Engineer: The target is the bacterial UPF0102 protein SAMN02745124_01846.

Target sequence: MSRQRSETGKQGEQLAADFLVAAGYRIVARNYREKCGEIDIIARDGPTWVFIEVKARRSRRYGAPIEAVTSHKQRQISATALLYLSRHGLLEAPARFDVVGIDLADAVRPQIVHLKDAFSTS

Starting nanobody: EVQLLESGGGEVQPGGSLRLSCAASGFTLSVDYMSWYRQAPGKQREWVSVIRRDGSTAYAESVKGRFTISRDNAKNTLYLQMSSLRAEDTAVYYCARFYRRSPVYYLRSWGQGTLVTVKP

The two are predicted to dock like this:
């Protein structure tokens, strides 16, 4: 199993990490992988464990909405997060799933959207 | 219109100190997340430090204990006090802000940069 990332995806993930640190999060892991899926960023928001999907693009139009995380991707992230929490003895810890959207169309002033609690486990 | 203007760069001997300033206009500095970045020749721009709205700070490991970020709200100015400087600290230093456009949307913007050269 291998993952290839574009230059846009690498730049977007780095900007997302920078933004989260600026917003007070502690980055715990990046590109966490399990057989069932992967998580772009794992962070702490105080006592809460936050599992972050980063969506990076270089859109043709400014202001275009961030695409929703598909149900399939939500299930992959959720399963991967559960494994992470289980492996670290954190099944009782507060946790949530966020999306950080990055639009690099303007390299000087990239746009960042942060959707807290963007989806939940079912 | 938002503007960020860095100053205070220059040449310094190893072990020396410099204080960088970033004068902000067009916004109130204390309501944004303010950061310093640097870019060494041939390298990508890298994060150095942040000061947040509540005054809390964070630093890259390479500068912890040597650099201190601060702000003066009355002058609307961000500072980076650098001490124990090393050759690897040579870079153009940039002031940056994460500006909130709406409850969920942010922008990051840069100043023009100020050059710090630590002599070998």

Analyst: Every structure and binding effect here is a computed prediction, plausible but unmeasured.

Engineer: Numbering each chain sequentially, binder Tyr106 in CDR3 rests against target Phe19 and Ile112, sharing a backbone hydrogen bond with the latter. What does p.Tyr106His do?

Analyst: The variant ranks far below the starting design, our template, and has no reliable pose. The smaller, more polar ring may cover that hydrophobic patch poorly.

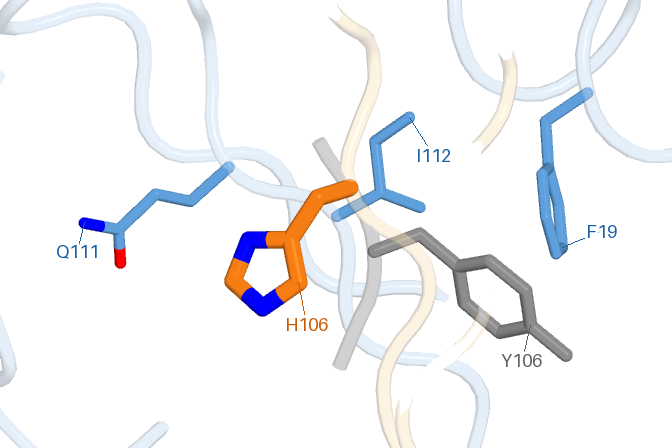
Edit p.Tyr106His overlaid on the template's pose, with the old side chain gray, the new orange, and target Phe19, Gln111 and Ile112 blue. Only one of the repeated predictions is pictured each time, with dashes for its possible hydrogen bonds; the discussion ignores those that don't recur across predictions.

Engineer: And p.Tyr106Phe, against the same patch?

Analyst: Predicted binding is much weaker, again without a dependable pose. Only the hydroxyl is removed, so it seems important, although tyrosine's contacts don't reveal why.

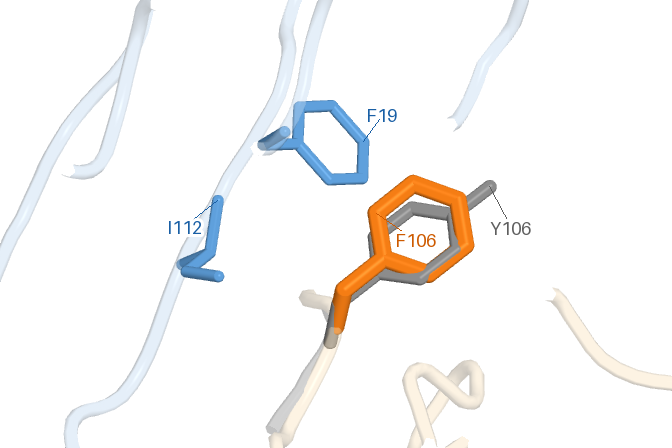
Edit p.Tyr106Phe overlaid on the template's pose, with target Phe19 and Ile112.

Engineer: What about p.Val104Thr with p.Tyr105Thr? Both original CDR3 residues touch target Val113, and position 104 also meets Leu115 and pairs backbones with His114.

Analyst: This ranks far higher and becomes the template. Binder Thr104 keeps target His114 and Leu115, Thr105 touches target Gln111 and Val113, and binder Arg108 gains target Pro110. Threonine favors extended backbones, which may suit pairing with this target strand, but the variant doesn't separate the two edits.

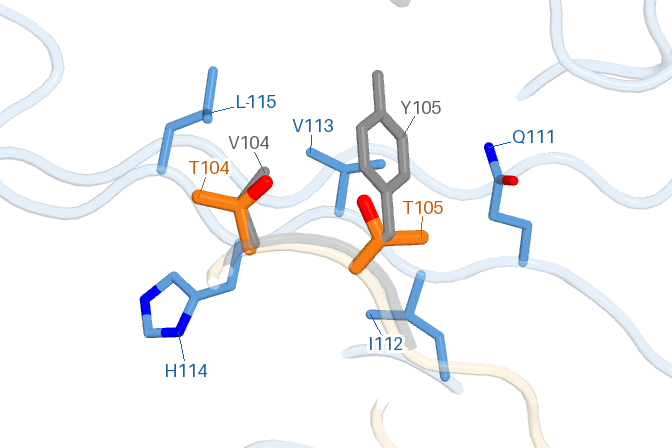
Edits p.Val104Thr and p.Tyr105Thr beside target Gln111 through Leu115.

Engineer: CDR3's Arg108 now touches target Leu15 and Pro110, with a backbone hydrogen bond to the proline. How does p.Arg108Asp fare?

Analyst: It is predicted to bind much more weakly. The pose shifts, aspartate makes a backbone hydrogen bond to target Gln111, and binder Thr104 loses its bond to target His114. A short acid probably cannot replace arginine's long packing surface.

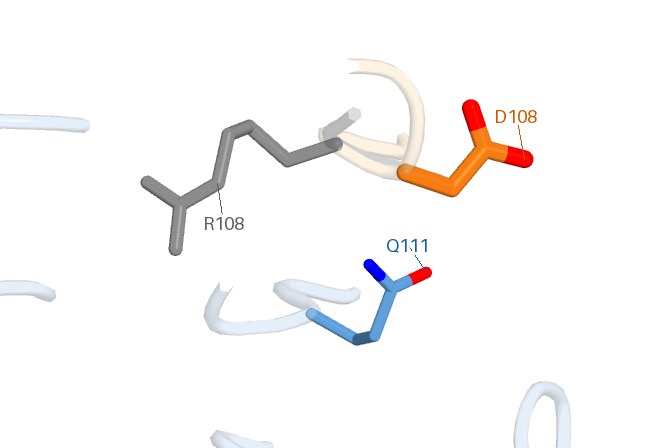
Edit p.Arg108Asp near target Gln111, with the old binder overlaid on the new pose.

Engineer: Leu107 in CDR3 lies against target Gln111. What happens with p.Leu107Tyr?

Analyst: Predicted binding is stronger, and this becomes the template. Tyrosine keeps that contact, adds a hydrogen bond to target Gln111 and reaches target Tyr62. The added packing and polar bonding likely account for the gain.

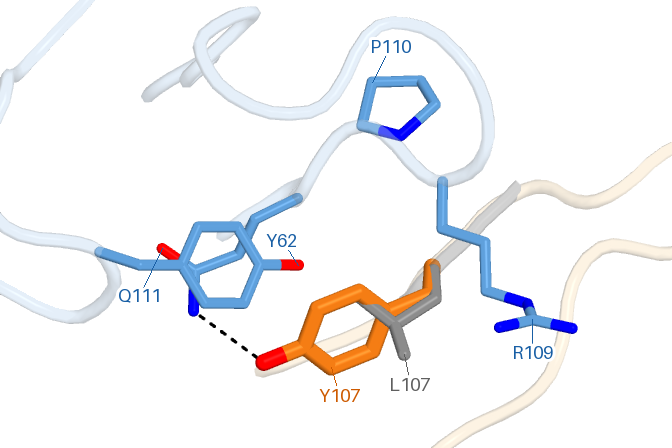
Edit p.Leu107Tyr with target Tyr62, Arg109, Pro110 and Gln111.

Engineer: In CDR1, Val31 has no consistent target contact, while Tyr33 sits on target Ala22 and Ala23. What of p.Val31Thr plus p.Tyr33Trp?

Analyst: The pair ranks much lower. Binder Thr31 still makes no steady contact, and Trp33 adds target Phe19. Binder Tyr99 and Tyr107 reach target Arg109, but binder Arg108 loses its packing on target Pro110. The larger ring may disturb the fit, though either edit could be responsible.

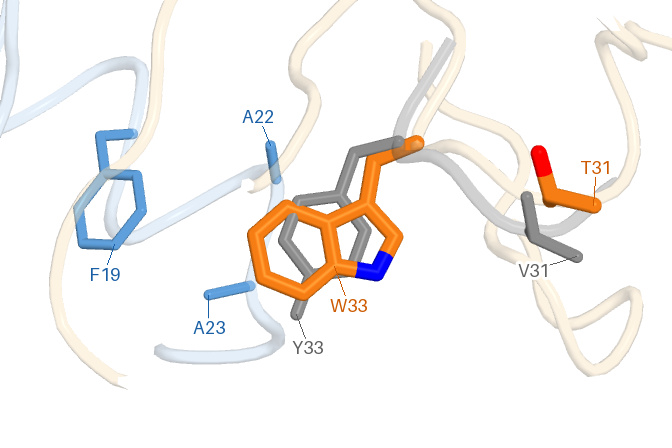
Edits p.Tyr33Trp and p.Val31Thr, with target Phe19, Ala22 and Ala23.

Engineer: How about p.Arg108Tyr, where arginine meets target Leu15 and Pro110?

Analyst: Predicted binding is far weaker. Tyrosine retains the Leu15 contact and the backbone bond but stops packing against Pro110, while binder Tyr107 gains target Arg109. Taken with aspartate, this suggests that arginine's reach or positive charge matters.

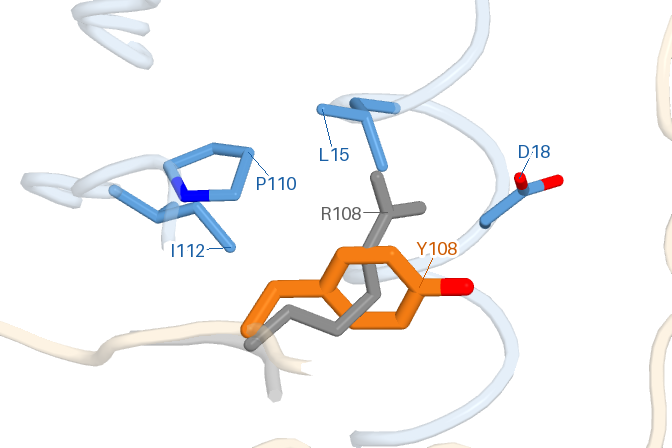
Edit p.Arg108Tyr with target Leu15, Asp18, Pro110 and Ile112.

Engineer: Suppose p.Tyr33Trp, over the two target alanines, comes with p.Thr104Tyr, beside target His114 and Leu115?

Analyst: That ranks far below the template. Both positions keep their contacts and tryptophan adds target Phe19, yet binder Tyr107 and Arg108 lose packing against target Tyr62 and Pro110, respectively. Extra bulk at either site may displace CDR3.

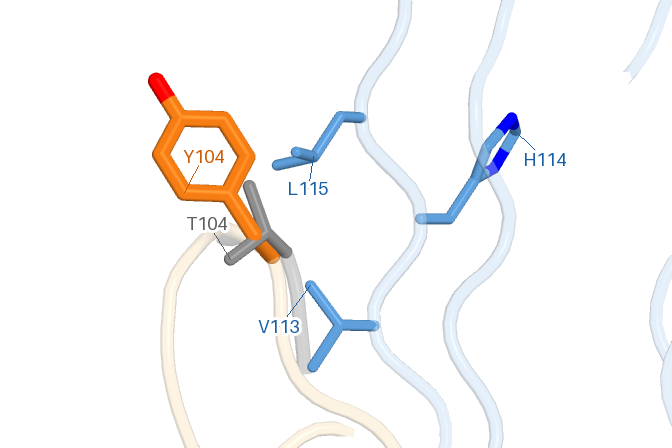
Edit p.Thr104Tyr with target Val113, His114 and Leu115.

Engineer: CDR2's Arg52 hydrogen-bonds to the backbone of target Val21 and Ala22 and touches Ala22 and Gly24. CDR3's Ser109 touches target Arg109. What follows from p.Arg52Lys with p.Ser109Thr?

Analyst: The variant is predicted to bind much more weakly and cannot be placed with confidence. Lysine keeps the charge but may fail to bridge two carbonyls at the target helix's end. The threonine could also contribute.

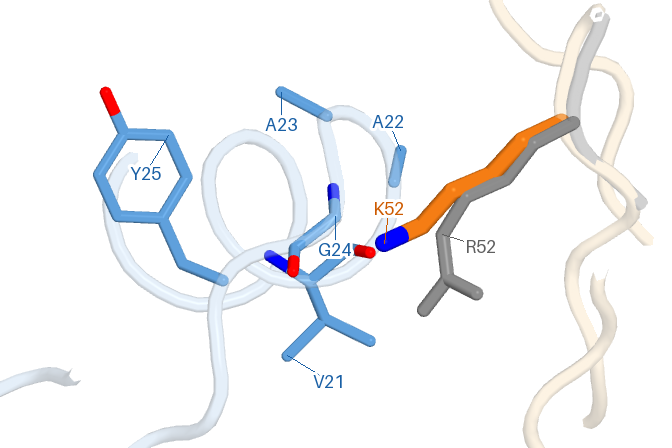
Edit p.Arg52Lys overlaid on the template's pose, with target Val21 through Tyr25.

Engineer: Consider p.Tyr106Ala with p.Tyr107Val. The first tyrosine covers target Phe19 and Ile112, the second target Tyr62 and Gln111.

Analyst: Together they rank far lower, with no trustworthy pose. Removing both rings probably strips away much of the loop's packing.

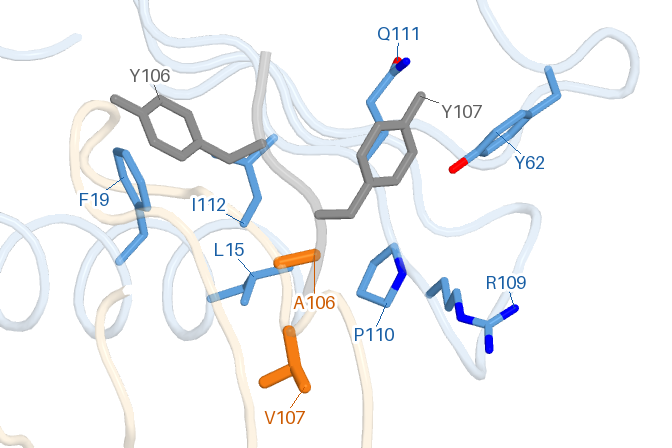
Edits p.Tyr106Ala and p.Tyr107Val overlaid on the template's pose, with target residues including Phe19, Tyr62, Gln111 and Ile112.

Engineer: And p.Tyr107Glu with p.Ser109Arg, replacing the ring on target Tyr62 and Gln111 and the serine against target Arg109?

Analyst: Predicted binding is much weaker. Glutamate loses both of tyrosine's partners and touches target Arg109 instead. The binder's new arginine also lies against that target arginine, so charge repulsion may compound the lost packing.

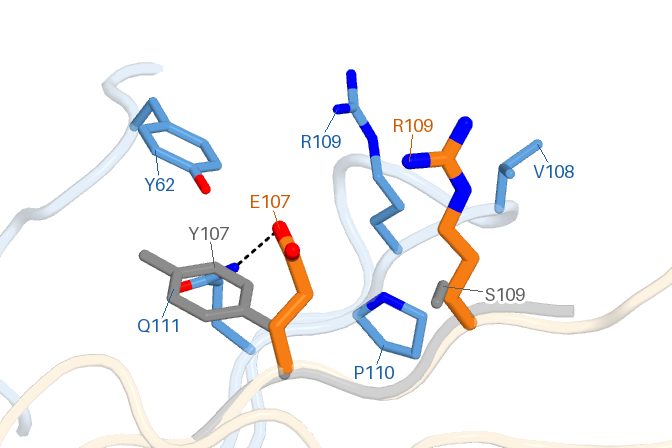
Edits p.Tyr107Glu and p.Ser109Arg with target Tyr62 and Val108 through Gln111.

Engineer: Binder Thr104 pairs backbones with target His114 and touches Leu115. What does p.Thr104Phe do alone?

Analyst: It ranks much lower. Those contacts survive, but binder Arg52 loses its hydrogen bond to target Ala22, and CDR3 loses packing on target Tyr62 and Pro110. A bulky ring here seems to unsettle distant parts of the interface.

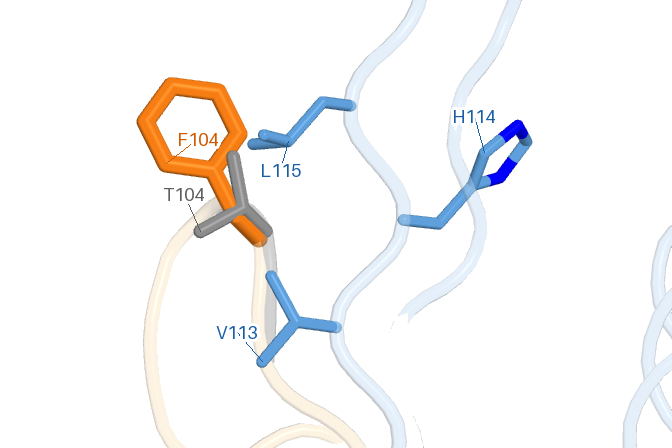
Edit p.Thr104Phe with target Val113, His114 and Leu115.

Engineer: Binder Thr105 contacts target Gln111 and Val113. What if p.Thr105Tyr restores the starting residue?

Analyst: The variant is predicted to bind far more weakly. Tyrosine touches the same residues, but binder Thr104 loses target Leu115, and binder Arg108 loses both its packing and its backbone bond with target Pro110. Threonine at 105 therefore matters in its own right, perhaps by letting its neighbors settle along the strand.

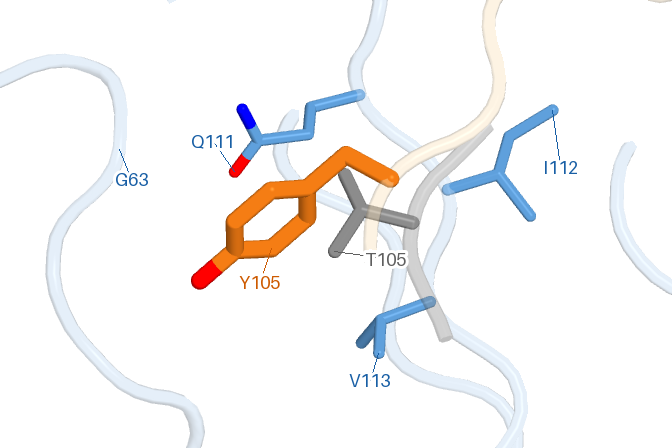
Edit p.Thr105Tyr with target Gly63, Gln111, Ile112 and Val113.

Engineer: What about p.Tyr33His, at target Ala22 and Ala23, combined with p.Thr104Tyr, at target His114 and Leu115?

Analyst: It ranks far lower, and its pose is uncertain. A ring at 104 may again be a burden, but histidine's share cannot be separated out.

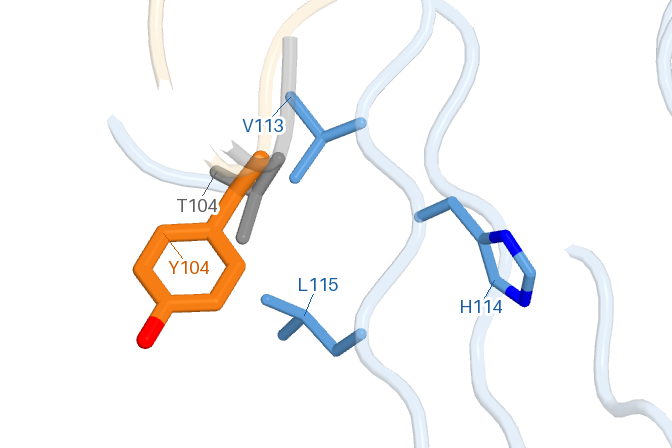
Edit p.Thr104Tyr beside target Val113 through Leu115.

Engineer: How does p.Tyr33Trp fare by itself, over those same alanines?

Analyst: Predicted binding is much weaker, and no reliable pose emerges. Tryptophan is thus unfavorable even without a partner edit, possibly because it is too large to sit well on this helix.

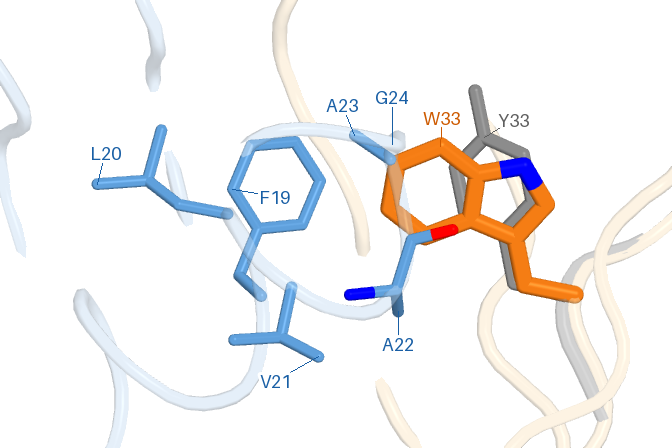
Edit p.Tyr33Trp overlaid on the template's pose, with target Phe19 through Gly24.

Engineer: And p.Arg52Tyr, replacing the arginine that bonds to the backbone of target Val21 and Ala22?

Analyst: This ranks far below the template, without a convincing placement. A single hydroxyl probably cannot stand in for arginine's several hydrogen-bond donors.

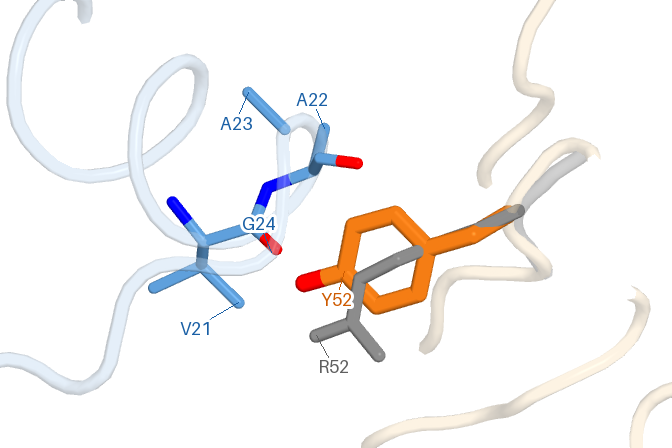
Edit p.Arg52Tyr overlaid on the template's pose, with target Val21 through Gly24.

Engineer: What does p.Tyr106Leu do where tyrosine meets target Phe19 and Ile112?

Analyst: It is predicted to bind much more weakly, with its pose unresolved. Since phenylalanine and histidine also rank far lower, neither hydrophobicity nor a ring alone appears sufficient.

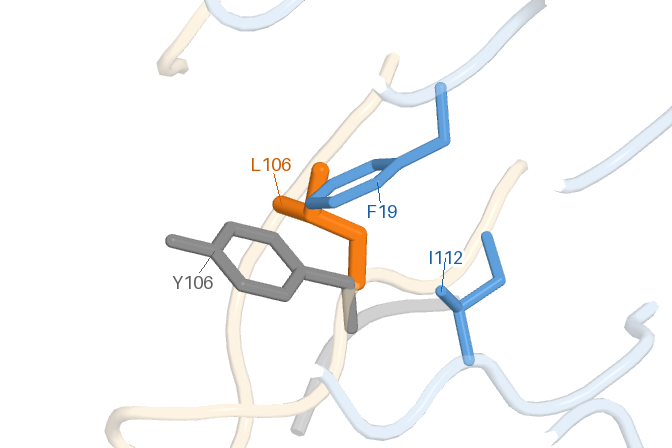
Edit p.Tyr106Leu overlaid on the template's pose, with target Phe19 and Ile112.

Engineer: Which design ranks highest overall?

Analyst: The one carrying p.Val104Thr, p.Tyr105Thr and p.Leu107Tyr. It has a confidently modelled interface and is predicted to bind far more tightly than the start.

Its sequence: EVQLLESGGGEVQPGGSLRLSCAASGFTLSVDYMSWYRQAPGKQREWVSVIRRDGSTAYAESVKGRFTISRDNAKNTLYLQMSSLRAEDTAVYYCARFYRRSPTTYYRSWGQGTLVTVKP

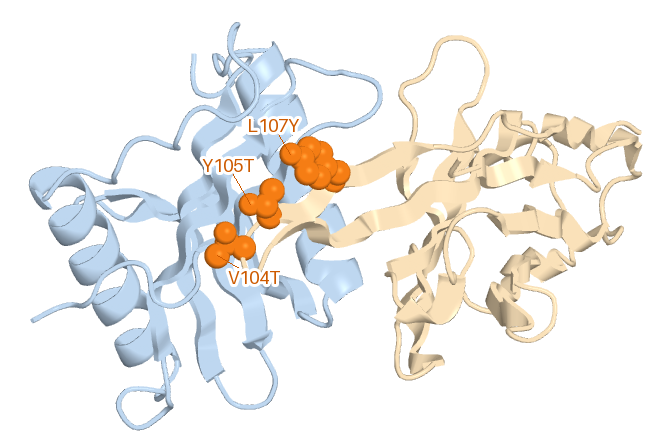
The final complex, with the target pale blue, the binder pale orange and side chains differing from the start as orange spheres.

Engineer: What does this target want from a binder?

Analyst: The predictions favor a CDR3 lying along the target strand, with binder positions 104, 106 and 108 making backbone hydrogen bonds to target His114, Ile112 and Pro110. In that loop they prefer compact threonines at 104 and 105, though threonine's advantage over valine at 104 is untested alone. They also favor tyrosine at 106 against target Phe19, tyrosine at 107 for packing and hydrogen bonding, and a long arginine at 108.

On the target helix, they favor binder Tyr33 over the alanines and binder Arg52 bonding to the backbone. Binder Tyr37, Trp47, Val50 and Phe98 also contact this helix, but no variant tests them.

The predictions argue against rings at binder positions 104 and 105, tryptophan at 33, and replacing Arg52, Tyr106 or Arg108. They also disfavor combining an acid at 107 with a positive charge facing target Arg109.